Redesigning a minibinder against a DUF2147 domain-containing protein

The target is a DUF2147 domain-containing protein from the Bacteroidota/Chlorobiota group.

Target sequence: MKRNILFLLFAVAFSMMAHSQVDQILGRWKTIDDEDGSTKSIVYIFKATNGKYYGKIEHLFKNPDKKCTACTGANKDKPVSGMLILNEMTEKNGTLTGGTILDPNNGKIYKCNISYDAKTGNLSVRGSLDRGGIIGRTQTWVKNK

Starting binder: MSALERQFAGLPSDRPARRAALYERAKALVRAQRAGVNVDLLPGEPFAVVEGVDEEIEEDFIELVDEVNDQ

Predicted complex (target, then binder):
């Protein structure tokens, strides 16, 4: 009985720490062009009422009237500004995982893993072909005040 | 040569032998990531590794990476 109470307290404490870290992922983030360092867009990351996390492009700096001509399905030829690009993300160990990221430039959908780097205050956003982020690339998103 | 093209260099043409080689490369990548070494294999947006990459080889590699990483 006493050992069971101790394990329960550790589990609760761990869960609270994980939720705190995920809260730092929410909000508005600048996406950065890998080649020239310029800001491409503002993405808004939020938790929906279904308990999952999503992200949409709130503002597009270059070519703000751009449409996703390379997309398929419901996103085909839709405006990139306002588009949902982070889809069905779930929390695990203070990170977002299990969902996808859409690249509106090529219309491709990648598996996605997102973590907050407390040393820099930036997000590491990793798109990949595999579930674990091995065959992928990381983008750094910067907090938008 | 891109980082992903490098993973496919020097592979046997025989698919079973090629999958065995890819499995070893998948183990190396998973081991590196677990040790904190983050490797960017895909090019920057929007360009994915396209030219010279056999679709069967890529699909096999993805499968083997997921398999290794699940261990």
């Amino acid at each position: 009985m006493k050992r069971n109470i101790l394990f329960l307290l550790f589990a609760v404490a761990f869960s609270m720490m994980a939720h705190s870290q995920v809260d730092q992922i929410l909000g508005r983030w600048k996406t950065i062009d890998d080649e020239d360092g310029s800001t491409k867009s503002i993405v808004y990351i939020f938790k929906a009422t279904n308990g999952k996390y999503y992200g949409k492009i709130e503002h597009l700096f270059k070519n703000p009237d751009k449409k996703c001509t390379a997309c398929t399905g419901a996103n085909k030829d839709k405006p990139v500004s306002g588009m949902l690009i982070l889809n069905e993300m779930t929390e695990k160990n203070g990170t977002l995982t299990g969902g996808t990221i859409l690249d509106p430039n090529n219309g491709k959908i990648y598996k996605c893993n997102i973590s907050y780097d407390a040393k820099t205050g930036n997000l590491s956003v990793r798109g990949s072909l595999d579930r674990g982020g091995i065959i992928g690339r990381t983008q750094t998103w910067v907090k938008n005040k | 040569m891109s980082a992903l093209e490098r993973q496919f260099a020097g592979l046997p043409s025989d698919r079973p032998a090629r999958r065995a080689a890819l499995y070893e490369r998948a183990k190396a990548l998973v081991r590196a990531q677990r040790a904190g070494v983050n490797v960017d294999l895909l090019p920057g947006e929007p360009f994915a590794v396209v030219e010279g990459v056999d679709e069967e080889i890529e699909e096999d590699f993805i499968e083997l990476v997921d398999e290794v990483n699940d261990q």

All structures and outcomes here come from computational prediction, and none has been tested by experiment.

The first candidate swaps binder Gln7 to Phe and Asp70 to Glu. It underperforms the starting design in silico by a wide margin. Position 7, in helix 1, has no stable target contact with either side chain, and Glu70, in helix 4, keeps the salt bridge to target Arg131. Binder Gln33 loses its hydrogen bond to the backbone of target Gly133, but the contacts offer little else to explain the drop.

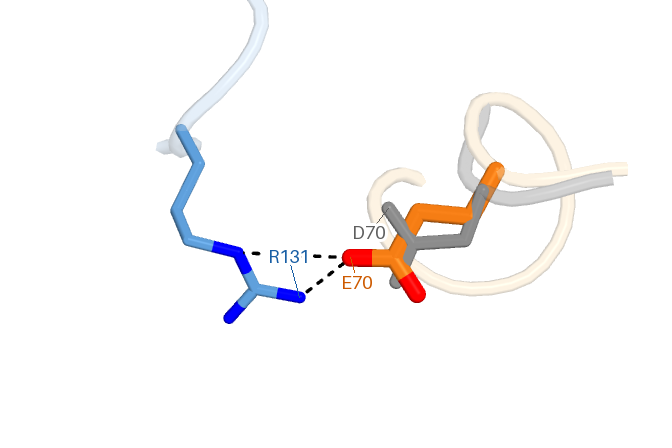
Asp70 to Glu beside target Arg131, with the old side chain in gray, the new one in orange and target residues in blue. Throughout, dashed lines are the polar contacts of just the one model drawn; the text counts only contacts that most of the models share.

Binder Gln33 to Ile comes next, with Phe47 to Ile. This candidate outperforms the start in silico. In helix 2, Ile33 gives up the hydrogen bond to target Gly133 but still rests on target Ile134, a natural partner for an aliphatic side chain. In helix 3, Ile47 grazes target Asp103 and Asn106, where Phe had no stable contact. Either swap could be responsible, and both carry forward into the parent, the best design so far.

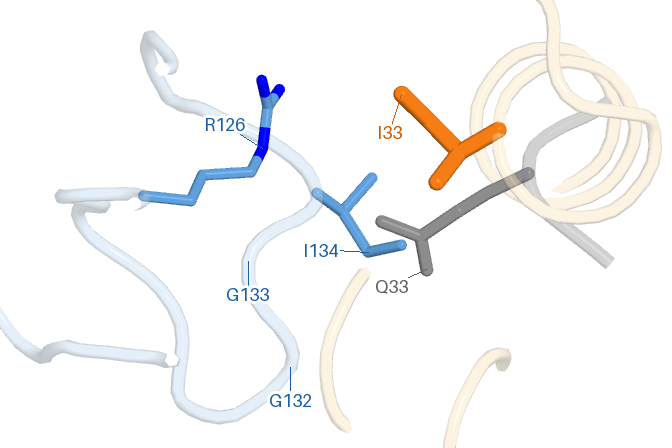
Gln33 to Ile, with target Arg126, Gly132, Gly133 and Ile134.

With binder Leu29 to Phe and Val50 to Leu, the candidate badly underperforms the parent in silico. Phe29, in helix 2, extends from target Ile134 to Ile135, and Leu50, in helix 3, reaches target Leu129. However, the binder's loop loses polar contacts: Val39 with target Arg126, and Asp40 with target Arg137 and Thr138. The added bulk may gain packing at the loop's expense.

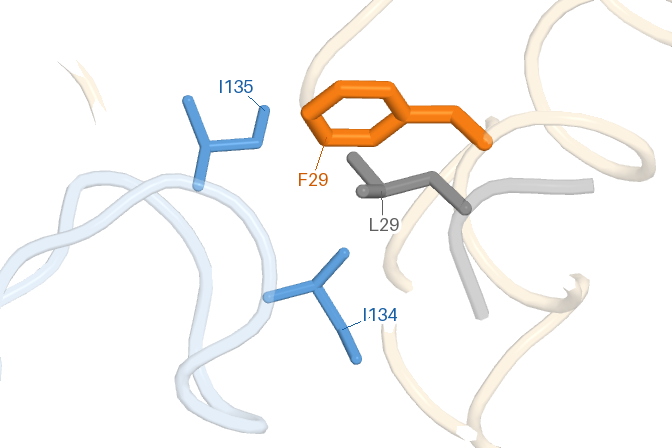
Leu29 to Phe, with target Ile134 and Ile135.

Pairing binder Leu29 to Phe with Asp70 to Glu also underperforms heavily in silico. Glu70 holds the bridge to target Arg131, Phe29 again spreads onto target Ile135, and the same loop contacts disappear. That recurrence casts suspicion on the aromatic ring, though it is never tested alone.

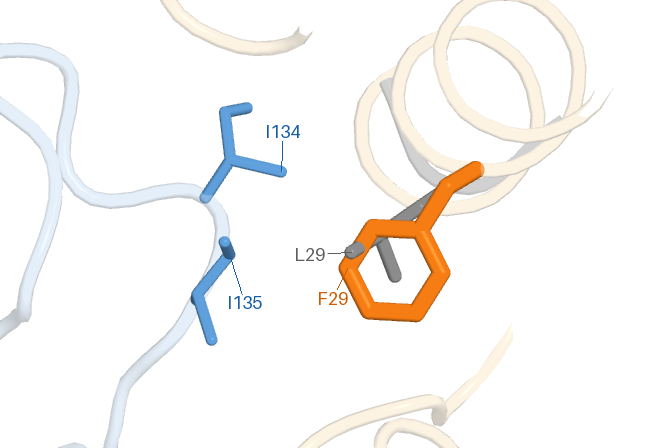
Leu29 to Phe, shown against target Ile134 and Ile135.

Binder Val39 to Ile and Glu58 to Arg together outperform the parent in silico. Neither new residue has a stable target contact, whereas the Val39 backbone bonded to target Arg126 and Glu58, in helix 4, touched target Leu129. The binder shifts, giving up the Asp40 bridge to target Arg137 and settling Ile47 onto target Tyr110, Leu129 and Gly136. The benefit may come from this new seating. Both swaps join the parent.

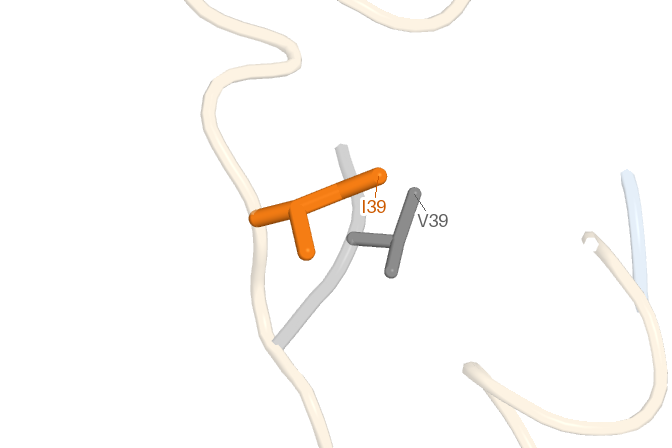
Val39 to Ile, with the old binder laid onto the new pose and no target residue near enough to draw.

The next candidate changes binder Ala48 to Glu and Asn69 to Asp, and it underperforms in silico. Position 48, in helix 3, makes no stable contact before or after. Asp69, in helix 4, still touches target Ile134 but brings a negative charge near target Asp130, so repulsion is a plausible cost.

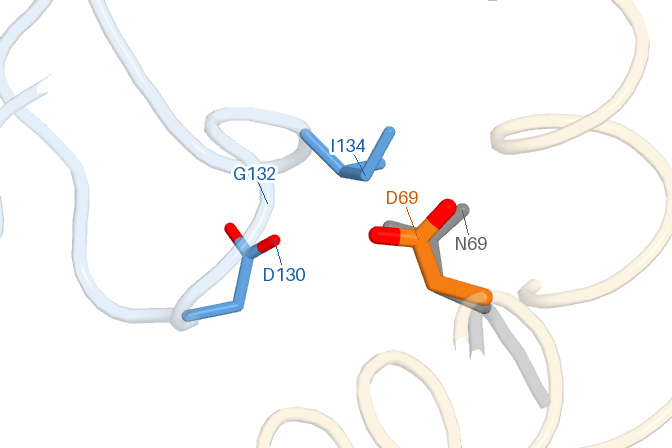
Asn69 to Asp, with target Asp130, Gly132 and Ile134.

Swapping binder Glu45 to Gln and Ile47 to Phe yields a candidate that underperforms in silico. The neutral Gln45, in the loop, loses the salt bridge to target Arg137. Phe47 keeps the contacts of Ile and adds target Ser128 and Arg137. The broader coverage may not repay the lost charge pair, or the ring may itself fit poorly.

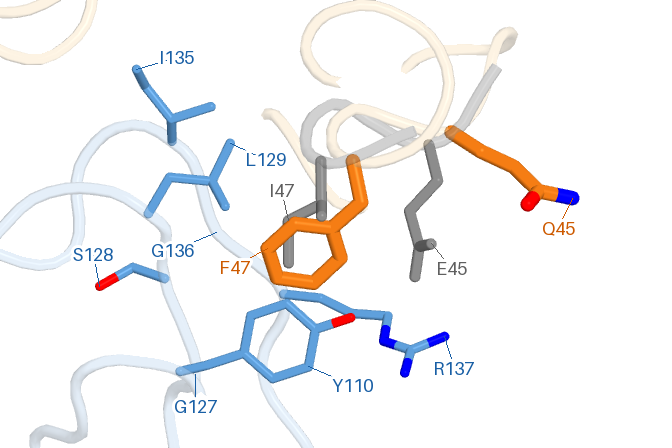
Ile47 to Phe and Glu45 to Gln, with target residues including Tyr110, Leu129 and Arg137.

Binder Asn69 to Ile is combined with Asp70 to Gln. In silico, the pair underperforms by a large margin. Ile69 touches target Ile134 as Asn did, but uncharged Gln70 only brushes target Arg131, a likely cost. Binder Val30 and Val65 also lose contact with target Ile134 and Ile135, respectively.

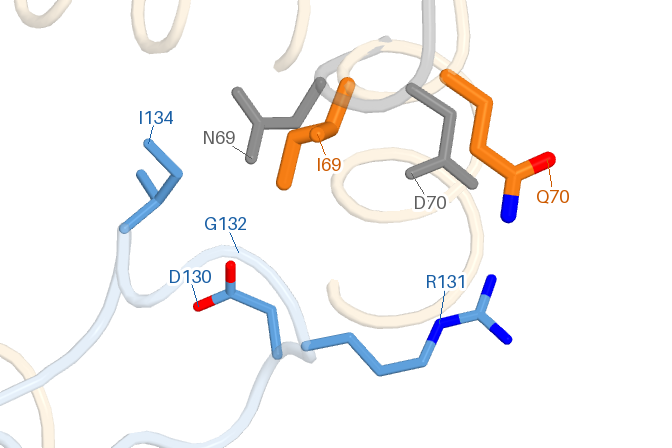
Asn69 to Ile and Asp70 to Gln, with target Asp130, Arg131, Gly132 and Ile134.

A candidate with binder Glu45 to His and Ile47 to Gln underperforms the parent in silico. His45 trades the salt bridge for packing against target Arg137 and a hydrogen bond to the backbone of target Gly136. Gln47 keeps the contacts of Ile and adds target Ile135, but a polar amide probably suits this largely nonpolar patch less well.

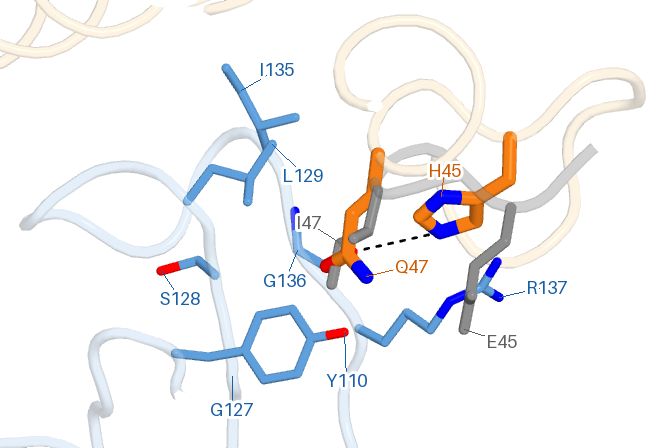
Ile47 to Gln and Glu45 to His, with target residues including Tyr110, Leu129, Gly136 and Arg137.

When binder Val50 goes to Glu and Asn69 to Glu, the candidate underperforms sharply in silico. Val50 sat against target Leu129 and Ile135, and the charged replacement leaves both. Glu69 bonds to the backbone of target Gly132 but sits near the like-charged Asp130. The pose moves, restoring some loop contacts while pulling binder Ile47 and Glu51 off target Leu129. Helix 3 appears to lose its hydrophobic footing.

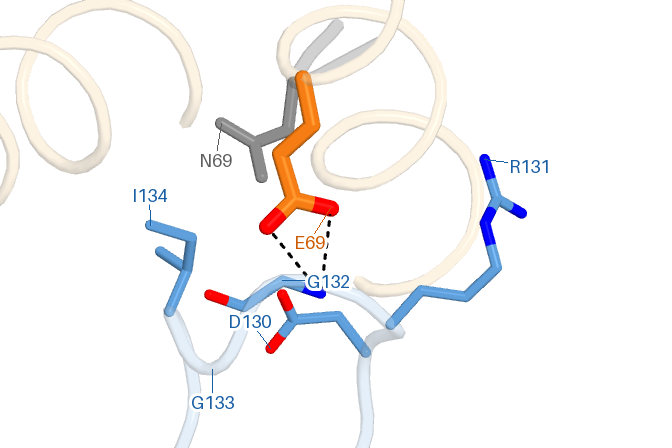
Asn69 to Glu, with target Asp130 through Ile134.

Binder Ile47 to Ala plus Asp66 to Gly greatly underperforms in silico. Ala47 is too short to do more than skim target Tyr110, Leu129 and Ile135. In helix 4, Asp66 made a salt bridge and a backbone hydrogen bond with target Arg131, despite lying near target Asp130. Gly keeps neither and may also loosen the helix.

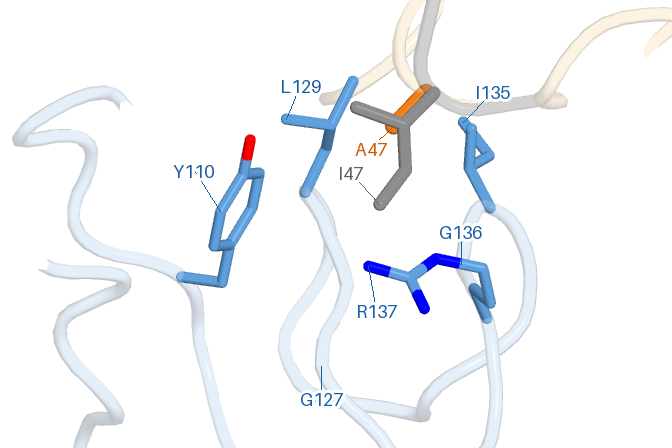
Ile47 to Ala, with target residues including Tyr110, Leu129 and Ile135.

Next are binder Glu51 to Asp and Asn69 to Leu, which underperform markedly in silico. The shorter Asp51, in helix 3, keeps the salt bridge to target Lys108 but no longer reaches target Leu129. Leu69 stays on target Ile134, while binder Val30 and Val65 lose the same contacts as with Ile69. A branched hydrophobe here may disturb its neighbors.

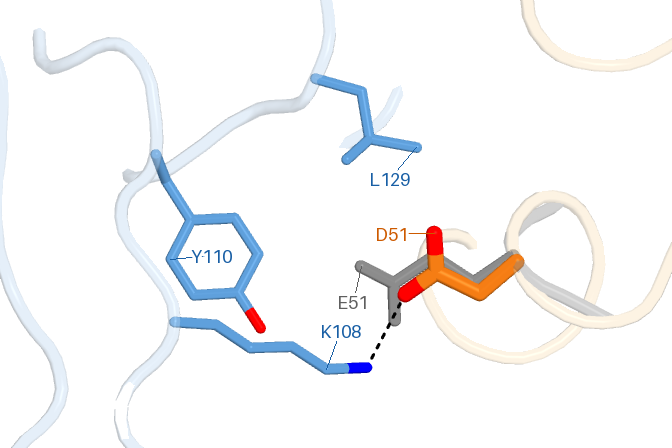
Glu51 to Asp, with target Lys108, Tyr110 and Leu129.

Changing binder Val65 to Glu and Asp66 to Glu makes the candidate underperform severely in silico. The model cannot place it reliably, so its contacts are unknown. In the parent, Val65 in helix 4 lies against target Asp130, Ile134 and Ile135, where a carboxylate would probably face both repulsion and burial. The longer Glu66 may also fit target Arg131 less well.

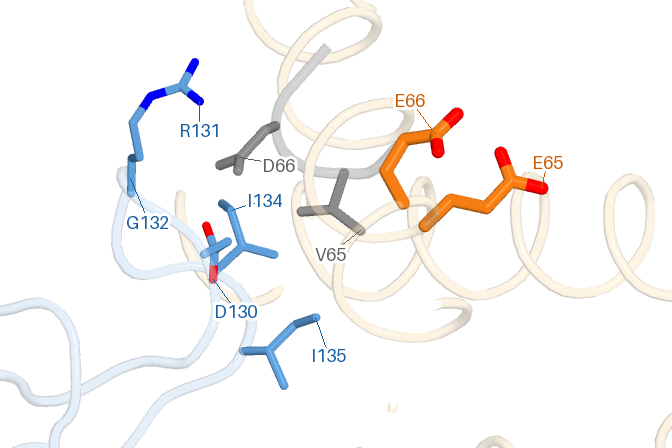
Val65 to Glu and Asp66 to Glu, laid onto the parent's pose, with target residues including Asp130, Arg131, Ile134 and Ile135.

The following candidate takes binder Val65 to Leu and Asp70 to Glu, and it outperforms the parent in silico. Leu65 meets the same target Asp130, Ile134 and Ile135, perhaps filling the space better, although binder Val30 and Phe61 lose their contacts. Glu70 retains the bridge to target Arg131. It also appeared in earlier setbacks, so its own effect is unresolved. Both swaps are kept.

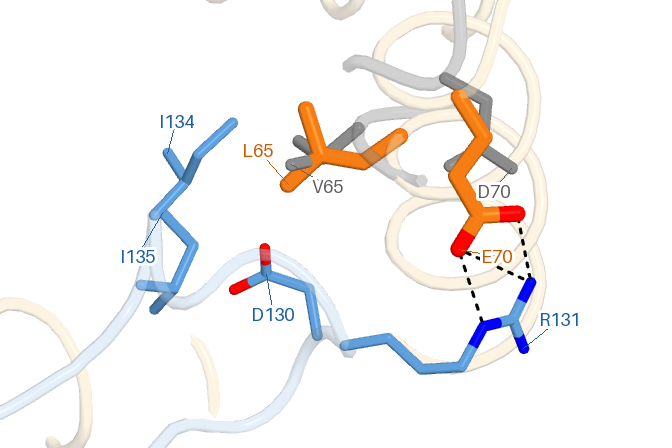
Val65 to Leu and Asp70 to Glu, with target Asp130, Arg131, Ile134 and Ile135.

Binder Ile39 to Asp with Ile62 to His underperforms the new parent drastically in silico. No dependable pose emerges. In the parent, Ile39 lightly touches target Arg126, Ile134 and Ile135, and Ile62 in helix 4 rests on target Leu129 and Asp130. Either polar replacement could upset this packing.

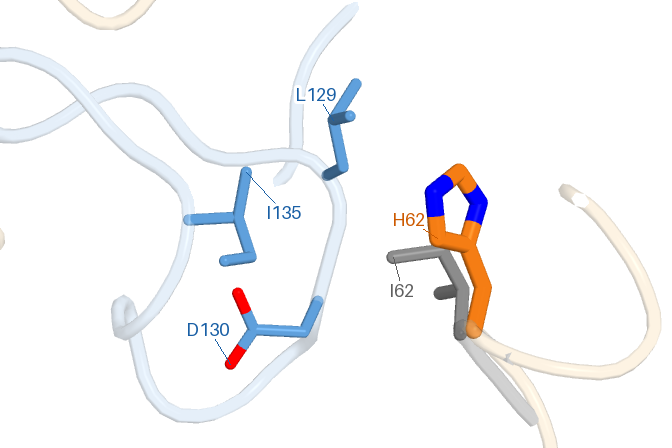
Ile62 to His, laid onto the parent's pose, with target Leu129, Asp130 and Ile135.

For binder Ile62 to Tyr and Glu70 to Leu, the result is a candidate that strongly underperforms in silico. Its placement is also uncertain. Leu cannot form the salt bridge to target Arg131, and Tyr, like His, may be the wrong shape for the spot beside target Leu129.

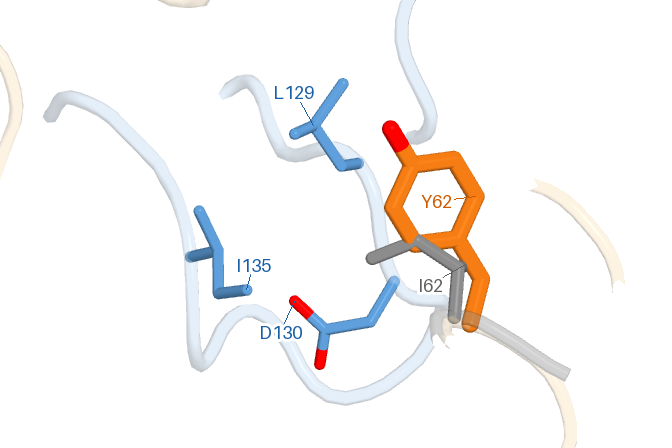
Ile62 to Tyr, with target Leu129, Asp130 and Ile135.

Another candidate swaps binder Ile39 to Met and Glu51 to Phe. It underperforms in silico. Met39 remains at the fringe of target Ile134 and Ile135. Phe51 lies against target Lys108 and Leu129 but cannot form the salt bridge, which seems the likelier cost.

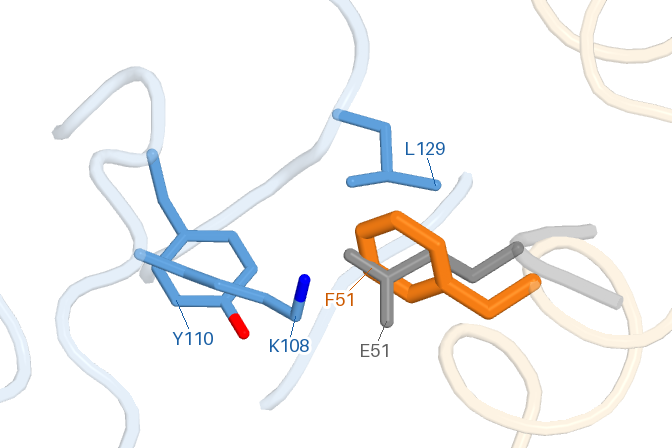
Glu51 to Phe, with target Lys108, Tyr110 and Leu129.

Together, binder Ile47 to Val and Glu70 to Arg underperform in silico. The smaller Val47 leaves target Tyr110 for Leu129 and Ile135, while binder Glu51 gains a hydrogen bond to that tyrosine. Arg70 replaces attraction to target Arg131 with a like charge. Both swaps may contribute.

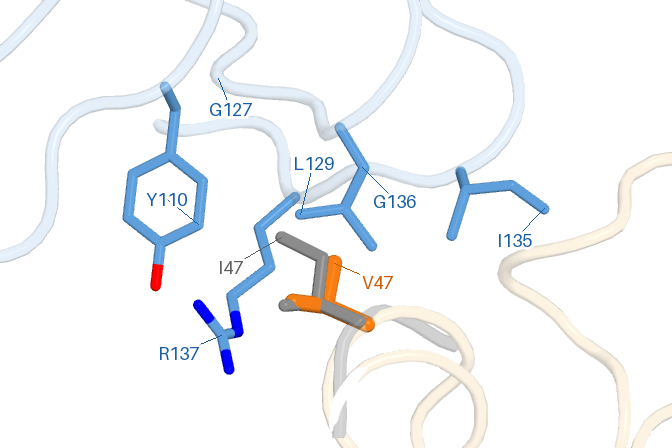
Ile47 to Val, with target residues including Tyr110, Leu129, Ile135 and Gly136.

Binder Leu4 to Met and Glu51 to Tyr give a candidate that underperforms in silico. Met4, in helix 1, only grazes target Ile135, as Leu did. Tyr51 behaves like Phe, touching target Lys108 and Leu129 without the salt bridge, which again suggests that the charge matters.

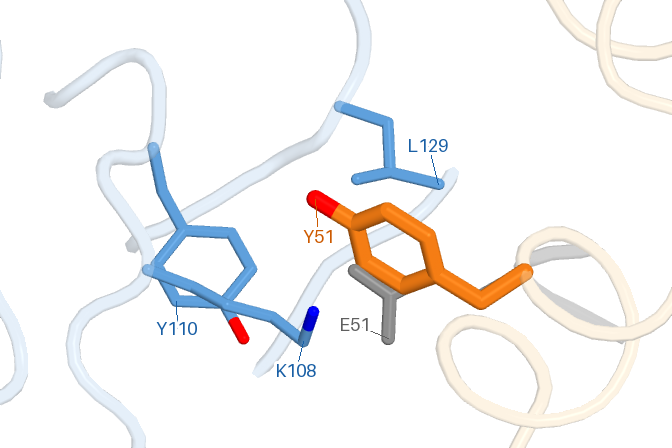
Glu51 to Tyr, with target Lys108, Tyr110 and Leu129.

The best design carries Gln33 to Ile, Val39 to Ile, Phe47 to Ile, Glu58 to Arg, Val65 to Leu and Asp70 to Glu. It far outperforms the start in silico, and its interface is predicted with confidence.

Final binder: MSALERQFAGLPSDRPARRAALYERAKALVRAIRAGVNIDLLPGEPIAVVEGVDEEIREDFIELLDEVNEQ

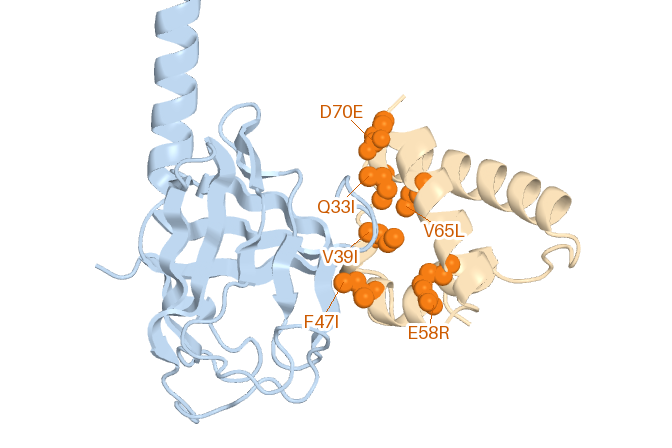
The final complex, with the target in pale blue, the binder in pale orange and side chains that differ from the start as orange spheres.

The predictions favor aliphatic side chains over the target's nonpolar surface. Binder Leu29 and Ile33 cover target Ile134, Ile47 meets Tyr110 and Gly136, Val50 and Ile62 meet Leu129, and Leu65 spans Ile134 and Ile135. Around that core, they favor acids facing the target's basic residues: binder Asp40 with Arg126, Glu51 with Lys108, and Asp66 and Glu70 with Arg131. Binder position 69, next to target Ile134, does best as the small, neutral Asn.

In the binder, the predictions disfavor rings at 29 and 62, acids at 50, 65 and 69, branched hydrophobes at 69, shortening Ile47 or Glu51, and removing the negative charge at 45, 51, 66 or 70. Because every swap came with a partner, these preferences are inferences, and extra contacts alone do not reliably improve the predicted outcome.